# Editing an antibody Fv against cytochrome c oxidase subunit 6B2-like

The target was cytochrome c oxidase subunit 6B2-like, from Syrphini.

Target sequence: MPKKKEPVEIKLGSVPKDPRFPSQNQTRYCYESYCDYFRCMKKLEVGQDQESCNYFKKAFTVMCPNDWISKWNDQREAGTFPGRI

Starting Fv, with heavy and light chains each numbered sequentially: VH: QVQLQESGPGLVKPSETLSLTCTVSGGSVSSSGYGWGWIRQPPGKGLEWIGSIYIGDITVYNPSLKSRVTISVDTSKNQFSLKMNSMTAADTAVYYCARSGTLYSESSGKYSNNLFDYWGQGTLVTVSS VL: QSALTQPPSVSGAPGQRVAISCTGSSANTGAWGDIHWYQQLPRTAPKLLIYGGSNRLSGVPDRFSGSQSGTSASLVITGLQPEDEADYFCQSLYVGELAFVFGTGTKVTVL

Backbone model:
């Protein structure tokens, strides 16, 4: 019985300054959406539909270069990701 | 190297559904990091993005068209498709398929995303009784 | 409503300089991504010329140049040649709606 649930409200943290990624609005939204997705997924209650987090996944899929996503995924797996998630 | 080719009917009756297919060669529709998009151009007018599909069936649509558009992928045929319901004369246009992606500039050291680097040749779709 | 506005037409004699502006809606609260530029010759598909505001795609003559500052961008053609007569479109992502937006288009006429 799938039920859409509004995304968990997540306060956006500061985007780290990185010389390889000059401060641009799209770069900031890419990083923030990536972080928001994983924060949203962590806060899901047991049995809740993951679709409530789908906007954030859509956003970073569209806005982020694949190399960045791959790097951040590796960092999350290794416990070295700098973002608050 | 990547080539895109549109196929489908050139004539559609009002109120009917348009179905177009884009065949990808020289690359894979399943390659990560790319979007597969549809863009249209009414004769003598500008370009209008319809929608795009990304790996994992992640879709984004033009908000003005979203209610009547579906984009899908068939990985076994290396194709992606457009379905647009409730066609009217205002939908007469050349329809392009295109790949969206990211380019890196060594001179600037920056990535630029959300550009269309490969386009099909386009197919005219006329909506007429 | 998100829009990228361009002049409808510009013209110049061979050898001259023309510039095409592209301006995103300044009144909205959304953000624009990088601006990209396309050339469309008559009865052909658009082709990418300039990406990320200022980077020429391989094979594009250096008489084409681009710049971007905030929500405004410019495509400049110096040393205008007859084969440059075409339609030119800018394009970006409007981040707030995850929508790809093409500019209104500019016809370049070589006199």
């Amino acid at each position: 019985m799938p039920k859409k649930k509004e995304p968990v409200e997540i306060k956006l943290g500061s985007v780290p300054k990185d010389p390889r990624f000059p401060s641009q609005n799209q770069t900031r939204y890419c990083y923030e959406s990536y972080c928001d997705y994983f924060r949203c997924m962590k806060k899901l209650e047991v049995g809740q539909d993951q679709e409530s987090c789908n906007y954030f996944k859509k956003a970073f899929t569209v806005m982020c270069p694949n190399d960045w996503i791959s790097k951040w995924n590796d960092q999350r797996e290794a416990g070295t990701f700098p973002g608050r998630i | 190297q990547v080539q895109l080719q549109e196929s489908g009917p050139g004539l559609v009756k009002p109120s009917e559904t348009l179905s177009l297919t884009c065949t990808v060669s020289g690359g894979s529709v399943s390659s990560s990091g790319y979007g597969w998009g549809w863009i249209r151009q009414p004769p003598g007018k500008g370009l209008e993005w319809i929608g795009s599909i990304y790996i994992g069936d992640i879709t984004v649509y033009n908000p003005s068209l979203k209610s009547r558009v579906t984009i899908s992928v068939d990985t076994s045929k290396n194709q992606f498709s457009l379905k647009m319901n409730s066609m009217t004369a205002a939908d007469t246009a050349v329809y392009y398929c295109a790949r969206s992606g990211t380019l890196y500039s060594e001179s600037s050291g920056k990535y630029s995303n959300n550009l269309f680097d490969y386009w099909g040749q386009g197919t005219l779709v006329t909506v007429s009784s | 409503q998100s829009a990228l506005t361009q002049p409808p037409s510009v013209s110049g004699a061979p050898g001259q300089r023309v510039a095409i502006s592209c301006t995103g809606s300044s009144a909205n609260t959304g953000a624009w991504g990088d601006i990209h530029w396309y050339q469309q010759l008559p009865r052909t598909a658009p082709k990418l010329l300039i990406y990320g505001g200022s980077n020429r795609l391989s094979g594009v003559p250096d008489r084409f140049s681009g710049s971007q500052s905030g929500t405004s961008a410019s495509l400049v053609i110096t040393g205008l040649q007859p084969e440059d007569e075409a339609d030119y479109f800018c394009q970006s992502l409007y981040v707030g709606e995850l929508a790809f937006v093409f500019g209104t288009g500019t016809k370049v006429t070589v006199l």

All structures and binding outcomes described here were computed predictions, and none was measured experimentally.

## 1. Heavy I58→Y and light V95→Y

The first candidate combined heavy I58→Y with light V95→Y and was predicted to impair binding relative to the starting design, which remained the baseline. Heavy I58, in CDR-H2, had rested against target K58 and T61, and light V95, in CDR-L3, against target Y29 and M63. With both tyrosines present, the Fv could not be placed reliably. Either ring may have been too bulky for these helical surfaces.

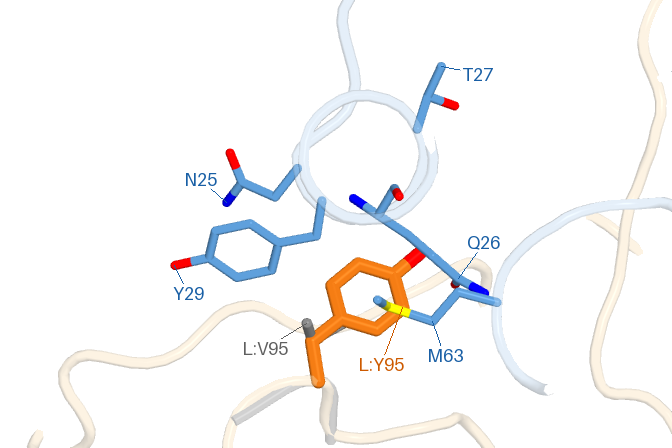
Light V95→Y overlaid on the baseline pose near target Q26, Y29 and M63, with the old side chain gray, the new one orange and target residues blue. These views use one predicted model apiece and draw its polar contacts as dashes; a bond that most other predictions lack is treated as absent in the text.

## 2. Heavy I58→S and light G33→P

Heavy I58→S with light G33→P was predicted to impair binding severely, and no dependable pose emerged. Serine lacks most of the nonpolar surface that heavy I58 had offered target K58 and T61. Light G33 had only grazed target Q26, but proline could have distorted the CDR-L1 backbone there. The two effects could not be separated.

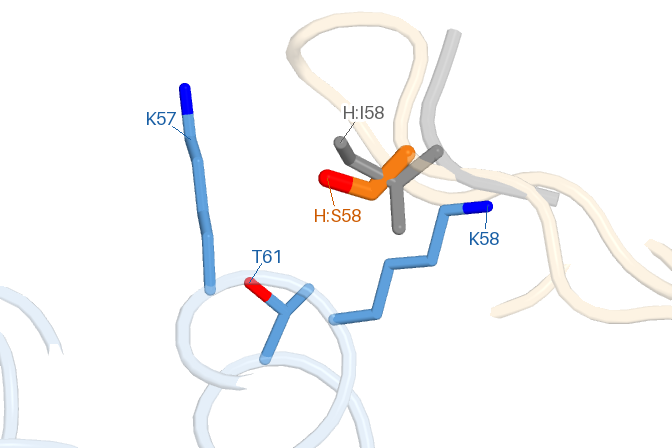
Heavy I58→S beside target K57, K58 and T61.

## 3. Light F100→L

On its own, light F100→L was predicted to impair binding. The CDR-L3 phenylalanine had made marginal contact with target V62, whereas leucine made no lasting contact, and the Fv shifted on the target. Since so little direct contact was at stake, the ring may have served mainly to support the neighbouring loops.

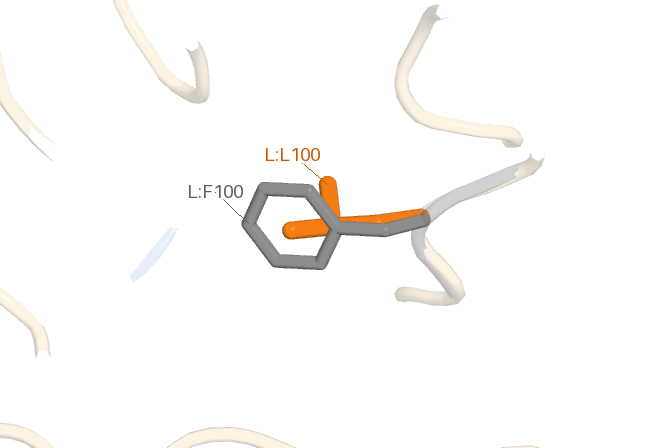
Light F100→L, with the earlier binder overlaid on the new pose and no target residue near enough to draw.

## 4. Heavy Y54→H and light L93→W

A large impairment of binding was predicted for heavy Y54→H with light L93→W. Heavy Y54 in CDR-H2 had covered target T61 and V62, while light L93 in CDR-L3 had met target V62 and M63. The candidate's position was uncertain. A smaller, more polar ring at one site and a much larger side chain at the other may have spoiled the fit around target V62.

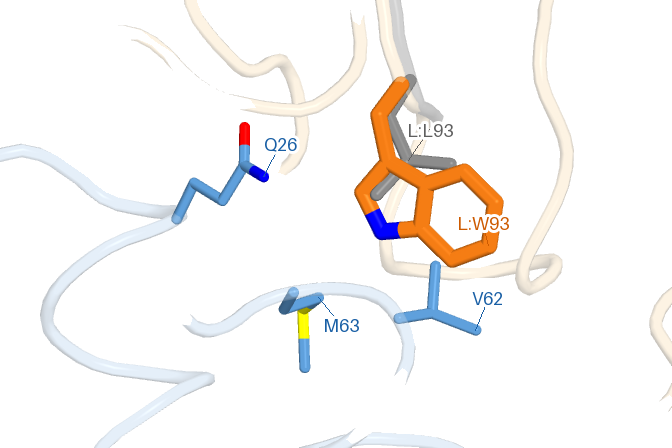
Light L93→W overlaid on the baseline pose near target Q26, V62 and M63.

## 5. Light V95→I

Light V95→I was predicted to improve binding, and this candidate became the baseline. Isoleucine kept the valine's contacts with target Y29 and M63 and also reached target Q26 as the pose shifted. One extra carbon, on a side chain that stayed branched and nonpolar, probably filled the available space more completely.

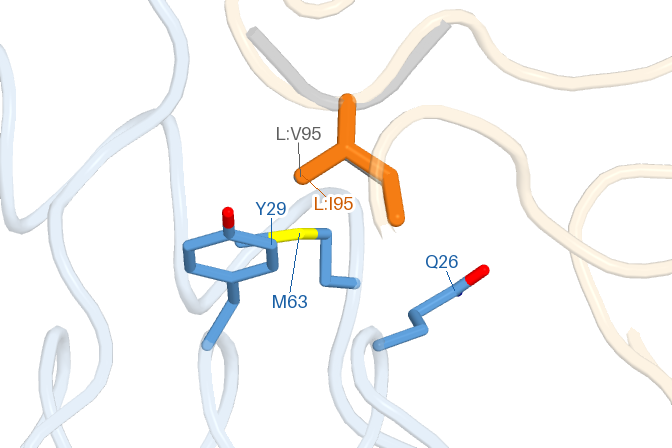
Light V95→I among target Q26, Y29 and M63, with the earlier binder overlaid on the new pose.

## 6. Light L93→Q and light L98→Y

Together, light L93→Q and L98→Y were predicted to impair binding greatly compared with the new baseline. Both CDR-L3 leucines had touched target M63, with light L93 also meeting target V62, and light L98 lying against target Y55, K58 and A59. No reliable pose remained. A polar amide and a bulky phenol could each have been a poor match for this largely nonpolar patch.

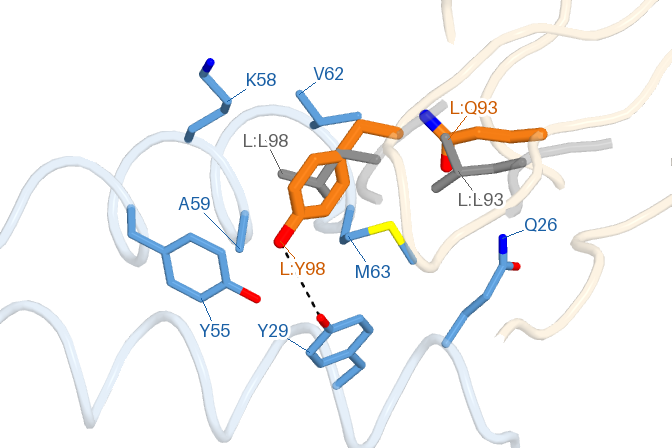
Light L93→Q and L98→Y with target Y55, K58, A59, V62 and M63.

## 7. Heavy T102→S

Heavy T102→S left predicted binding about the same, so the baseline was kept. This CDR-H3 threonine had lain against target P65 in the starting design but had no persistent contact in the current baseline. Serine only brushed that proline, which suggested that the threonine's methyl group contributed little.

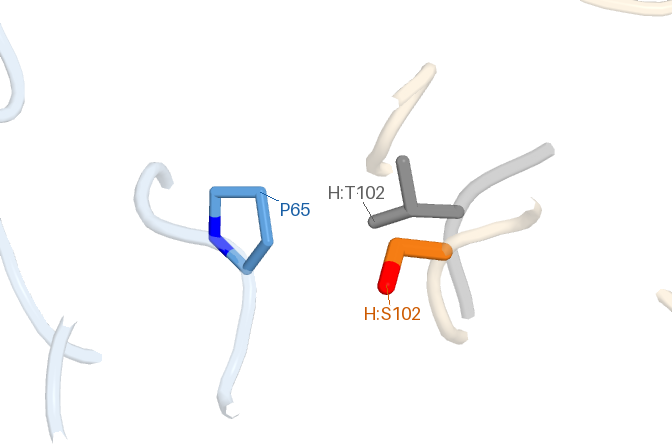
Heavy T102→S next to target P65.

## 8. Light L98→I and light F100→L

The pairing of light L98→I and F100→L was predicted to impair binding sharply. Light L98 had fitted against target Y55, K58, A59 and M63, and light F100 had skimmed target V62, but the edited Fv found no convincing placement. Light F100→L had already been unfavorable in candidate 3, so this result could not establish the isoleucine's share.

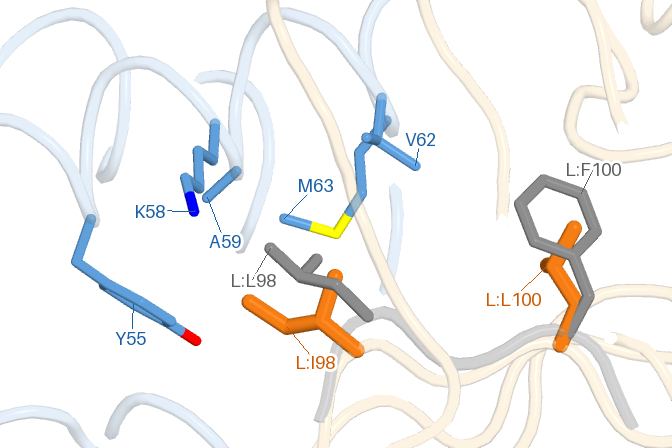
Light L98→I and F100→L overlaid on the baseline pose near target Y55, K58, A59, V62 and M63.

## 9. Light L93→M

The single edit light L93→M was predicted to impair binding. Methionine met target V62 and M63 just as leucine had, and light I95 even gained a contact with target N25. The contacts therefore did not explain the loss. One possibility was that the flexible, unbranched chain fitted less snugly against the same partners.

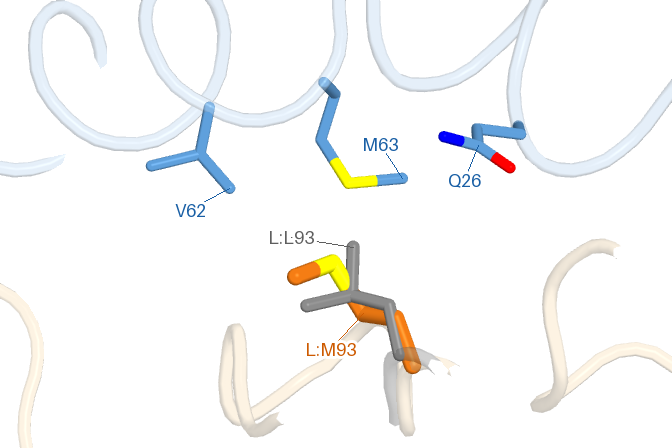
Light L93→M beside target Q26, V62 and M63.

## 10. Light L98→Q

Light L98→Q was enough by itself to impair predicted binding severely. Leucine had nestled among target Y55, K58, A59 and M63, whereas the glutamine candidate had no well-defined pose. Those target residues, including the hydrocarbon stem of the lysine, probably offered an amide too few hydrogen bonds to repay its removal from water.

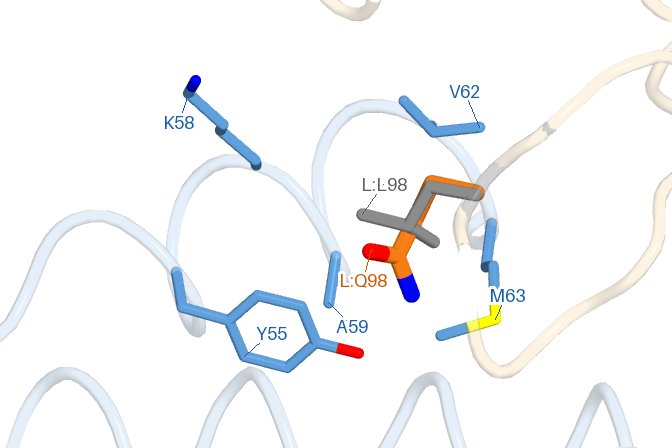
Light L98→Q overlaid on the baseline pose among target Y55, K58, A59 and M63.

## 11. Heavy G109→P and light L98→V

Heavy G109→P with light L98→V was predicted to impair binding greatly, and the complex could not be modelled with confidence. Valine may have been too short to span the leucine's site between target Y55 and M63. Heavy G109 had made only glancing contact with target R20, although a proline there could also have reshaped CDR-H3.

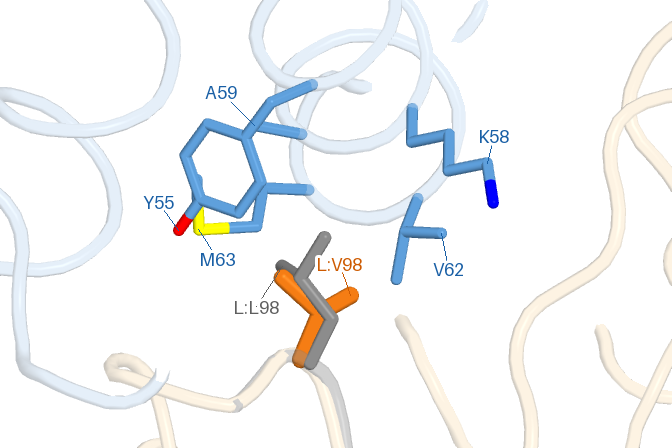
Light L98→V overlaid on the baseline pose near target Y55, K58, A59 and M63.

## 12. Light G30→S and light L98→D

For light G30→S with L98→D, the prediction was a severe impairment of binding, with no trustworthy pose. Light G30 in CDR-L1 had lightly touched target N25 and Y29. Aspartate at light 98 might seem a partner for target K58, but burying a charge near target Y55, A59 and M63 would probably be costly. A contribution from the serine could not be excluded.

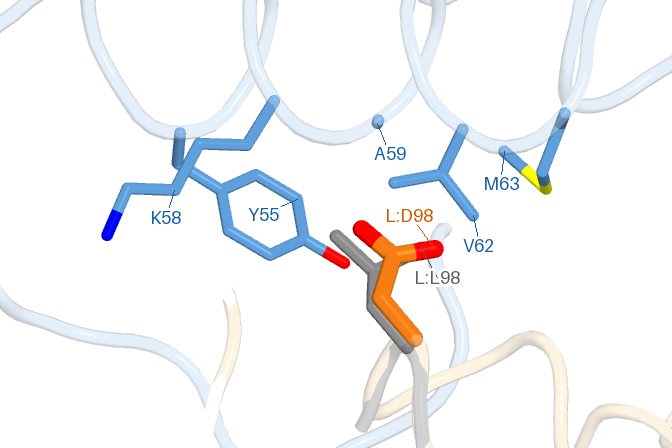
Light L98→D overlaid on the baseline pose beside target Y55, K58, A59 and M63.

## 13. Light L98→I

Made alone, light L98→I was predicted to impair binding sharply. The leucine's contacts with target Y55, K58, A59 and M63 gave way to an unresolved pose. Isoleucine has the same size and similar hydrophobicity but branches closer to the backbone, so the site appeared to read shape as well as polarity. This edit could have accounted for candidate 8 without its partner.

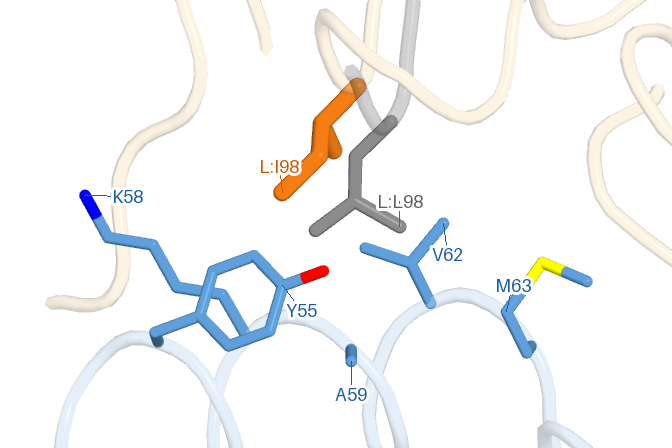
Light L98→I with target Y55, K58, A59, V62 and M63.

## 14. Heavy Y111→F

Predicted binding was essentially unchanged by heavy Y111→F, and the edit was not retained. In the baseline, this CDR-H3 tyrosine leaned on target F21, while phenylalanine made faint contact with target P65, D67 and W68. The hydroxyl, and the ring's exact partners, seemed to matter little in this setting.

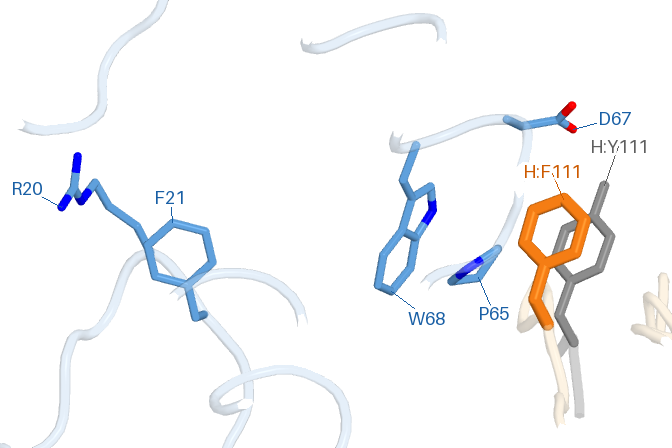
Heavy Y111→F near target F21, P65, D67 and W68.

## 15. Light Y94→P and light L98→N

Light Y94→P combined with L98→N was predicted to impair binding heavily, leaving the Fv without a credible placement. Asparagine put a short polar group where leucine had met target Y55, K58, A59 and M63. Light Y94 had no regular target contact, but proline could have bent CDR-L3 between the contacting residues light L93 and I95.

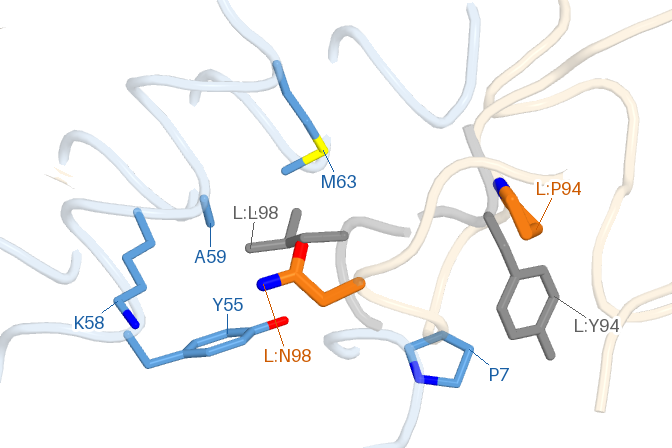
Light Y94→P and L98→N overlaid on the baseline pose with target P7, Y55, K58, A59 and M63.

## 16. Heavy T102→S and heavy L103→K

Heavy T102→S with L103→K was predicted to improve binding, and both edits joined light V95→I in the baseline. Neither original CDR-H3 residue had held a steady target contact. The serine now grazed target P65, and the lysine had no consistent partner on the target. The pose shifted, however: heavy Y111 gained packing against target D67, and heavy N113 gained a hydrogen bond to the backbone of target C64, while light L93 lost target M63.

Because the serine alone had been neutral in candidate 7, the gain probably required the lysine, either by itself or with the serine. It appeared to act indirectly, perhaps by changing how the loop sat.

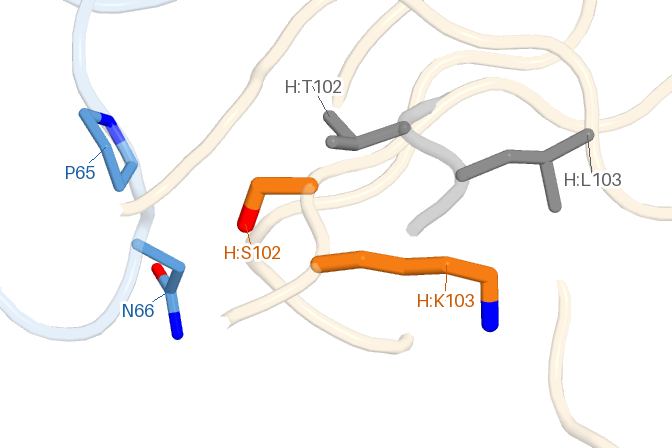
Heavy T102→S and L103→K near target P65 and N66.

## 17. Heavy S32→T and light G33→R

Against this baseline, heavy S32→T with light G33→R was predicted to impair binding severely. In CDR-H1, a slight contact with target N66 was exchanged for packing against target I69. In CDR-L1, where glycine had skimmed target Q26, arginine lay against that residue and hydrogen-bonded both to it and to the backbone of target M63.

The pose moved, adding hydrogen bonds from heavy S102 to target N66 and from the light W32 backbone to target Q26. Meanwhile, heavy N114 lost its hydrogen bond to target Q26, and light L98 lost contact with target Y55. The new polar contacts apparently did not compensate for disturbing the established ones.

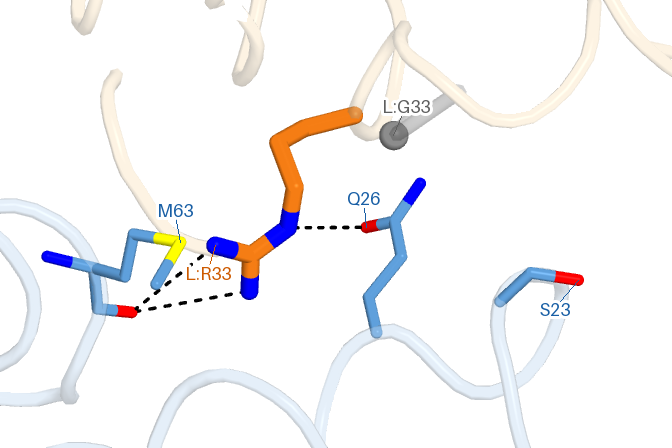
Light G33→R beside target S23, Q26 and M63.

## 18. Light A31→S and light L98→F

Light A31→S with L98→F was predicted to impair binding, and the baseline stood. Neither residue at light 31, in CDR-L1, engaged the target consistently. Phenylalanine kept the leucine's contacts with target Y55, K58, A59, V62 and M63. Heavy S102 gained a hydrogen bond to target N66, but heavy V60 lost its packing against target V62. The larger ring may have disturbed that neighbouring contact, although its effect was not isolated.

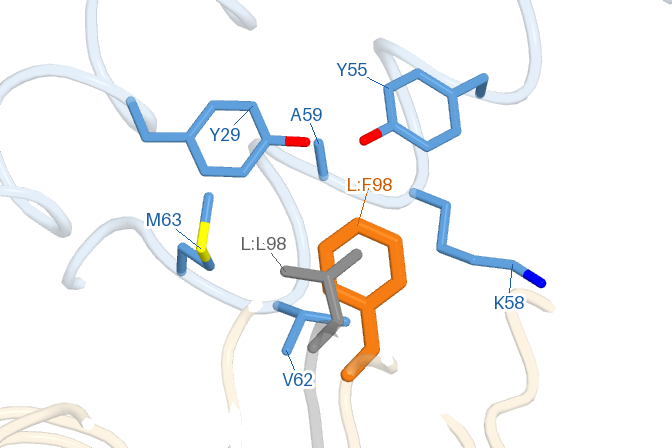
Light L98→F among target Y55, K58, A59, V62 and M63.

## The resulting design and the target's preferences

Candidate 16 was the best overall, carrying light V95→I, heavy T102→S and heavy L103→K. It was predicted to improve binding greatly over the starting design, and its interface was modelled with moderate confidence.

Final sequence: VH: QVQLQESGPGLVKPSETLSLTCTVSGGSVSSSGYGWGWIRQPPGKGLEWIGSIYIGDITVYNPSLKSRVTISVDTSKNQFSLKMNSMTAADTAVYYCARSGSKYSESSGKYSNNLFDYWGQGTLVTVSS VL: QSALTQPPSVSGAPGQRVAISCTGSSANTGAWGDIHWYQQLPRTAPKLLIYGGSNRLSGVPDRFSGSQSGTSASLVITGLQPEDEADYFCQSLYIGELAFVFGTGTKVTVL

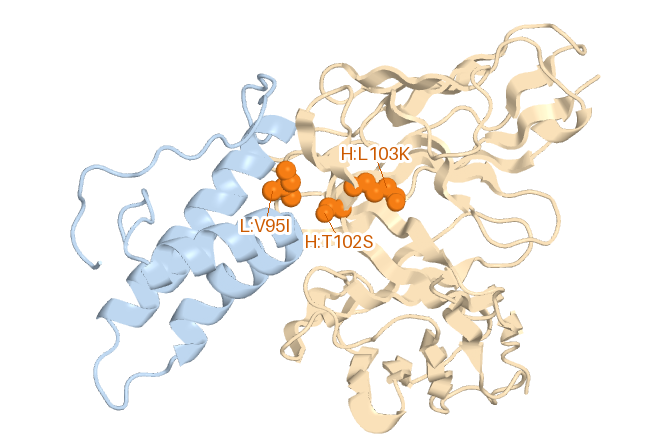
The whole final complex, with the target pale blue, the binder pale orange and side chains that differ from the start shown as orange spheres.

The predictions favored closely fitted, mostly nonpolar side chains on the target's helical surface from Y55 to M63. Leucine was preferred at light 98, against target Y55, K58, A59, V62 and M63, and at light 93, against target V62. At light 95, isoleucine suited target Q26 and Y29 better than valine. Heavy Y54, I58 and V60 supplied aromatic and branched surfaces around target K58, T61 and V62, though none was edited alone.

Hydrogen bonds bordered this core in the final model. They joined the heavy T59 backbone to target K58, heavy N113 to the backbone of target V62, M63 and C64, and heavy N114 to target Q26 and the backbone of target V62. Heavy Y111 covered target P65, D67 and W68 and hydrogen-bonded to the aspartate, although phenylalanine had served about as well on an earlier baseline. Serine and lysine at heavy 102 and 103 were favored together despite little direct contact.

The predictions disfavored a polar amide or altered branching at light 98, methionine at light 93 and leucine in place of the ring at light 100. Larger aromatics in the core, prolines in the loops and arginine at light 33 also fared poorly, but only as parts of paired edits. Overall, the predictions favored preserving the leucine-centred fit and making modest changes around it over adding hydrogen bonds at its expense.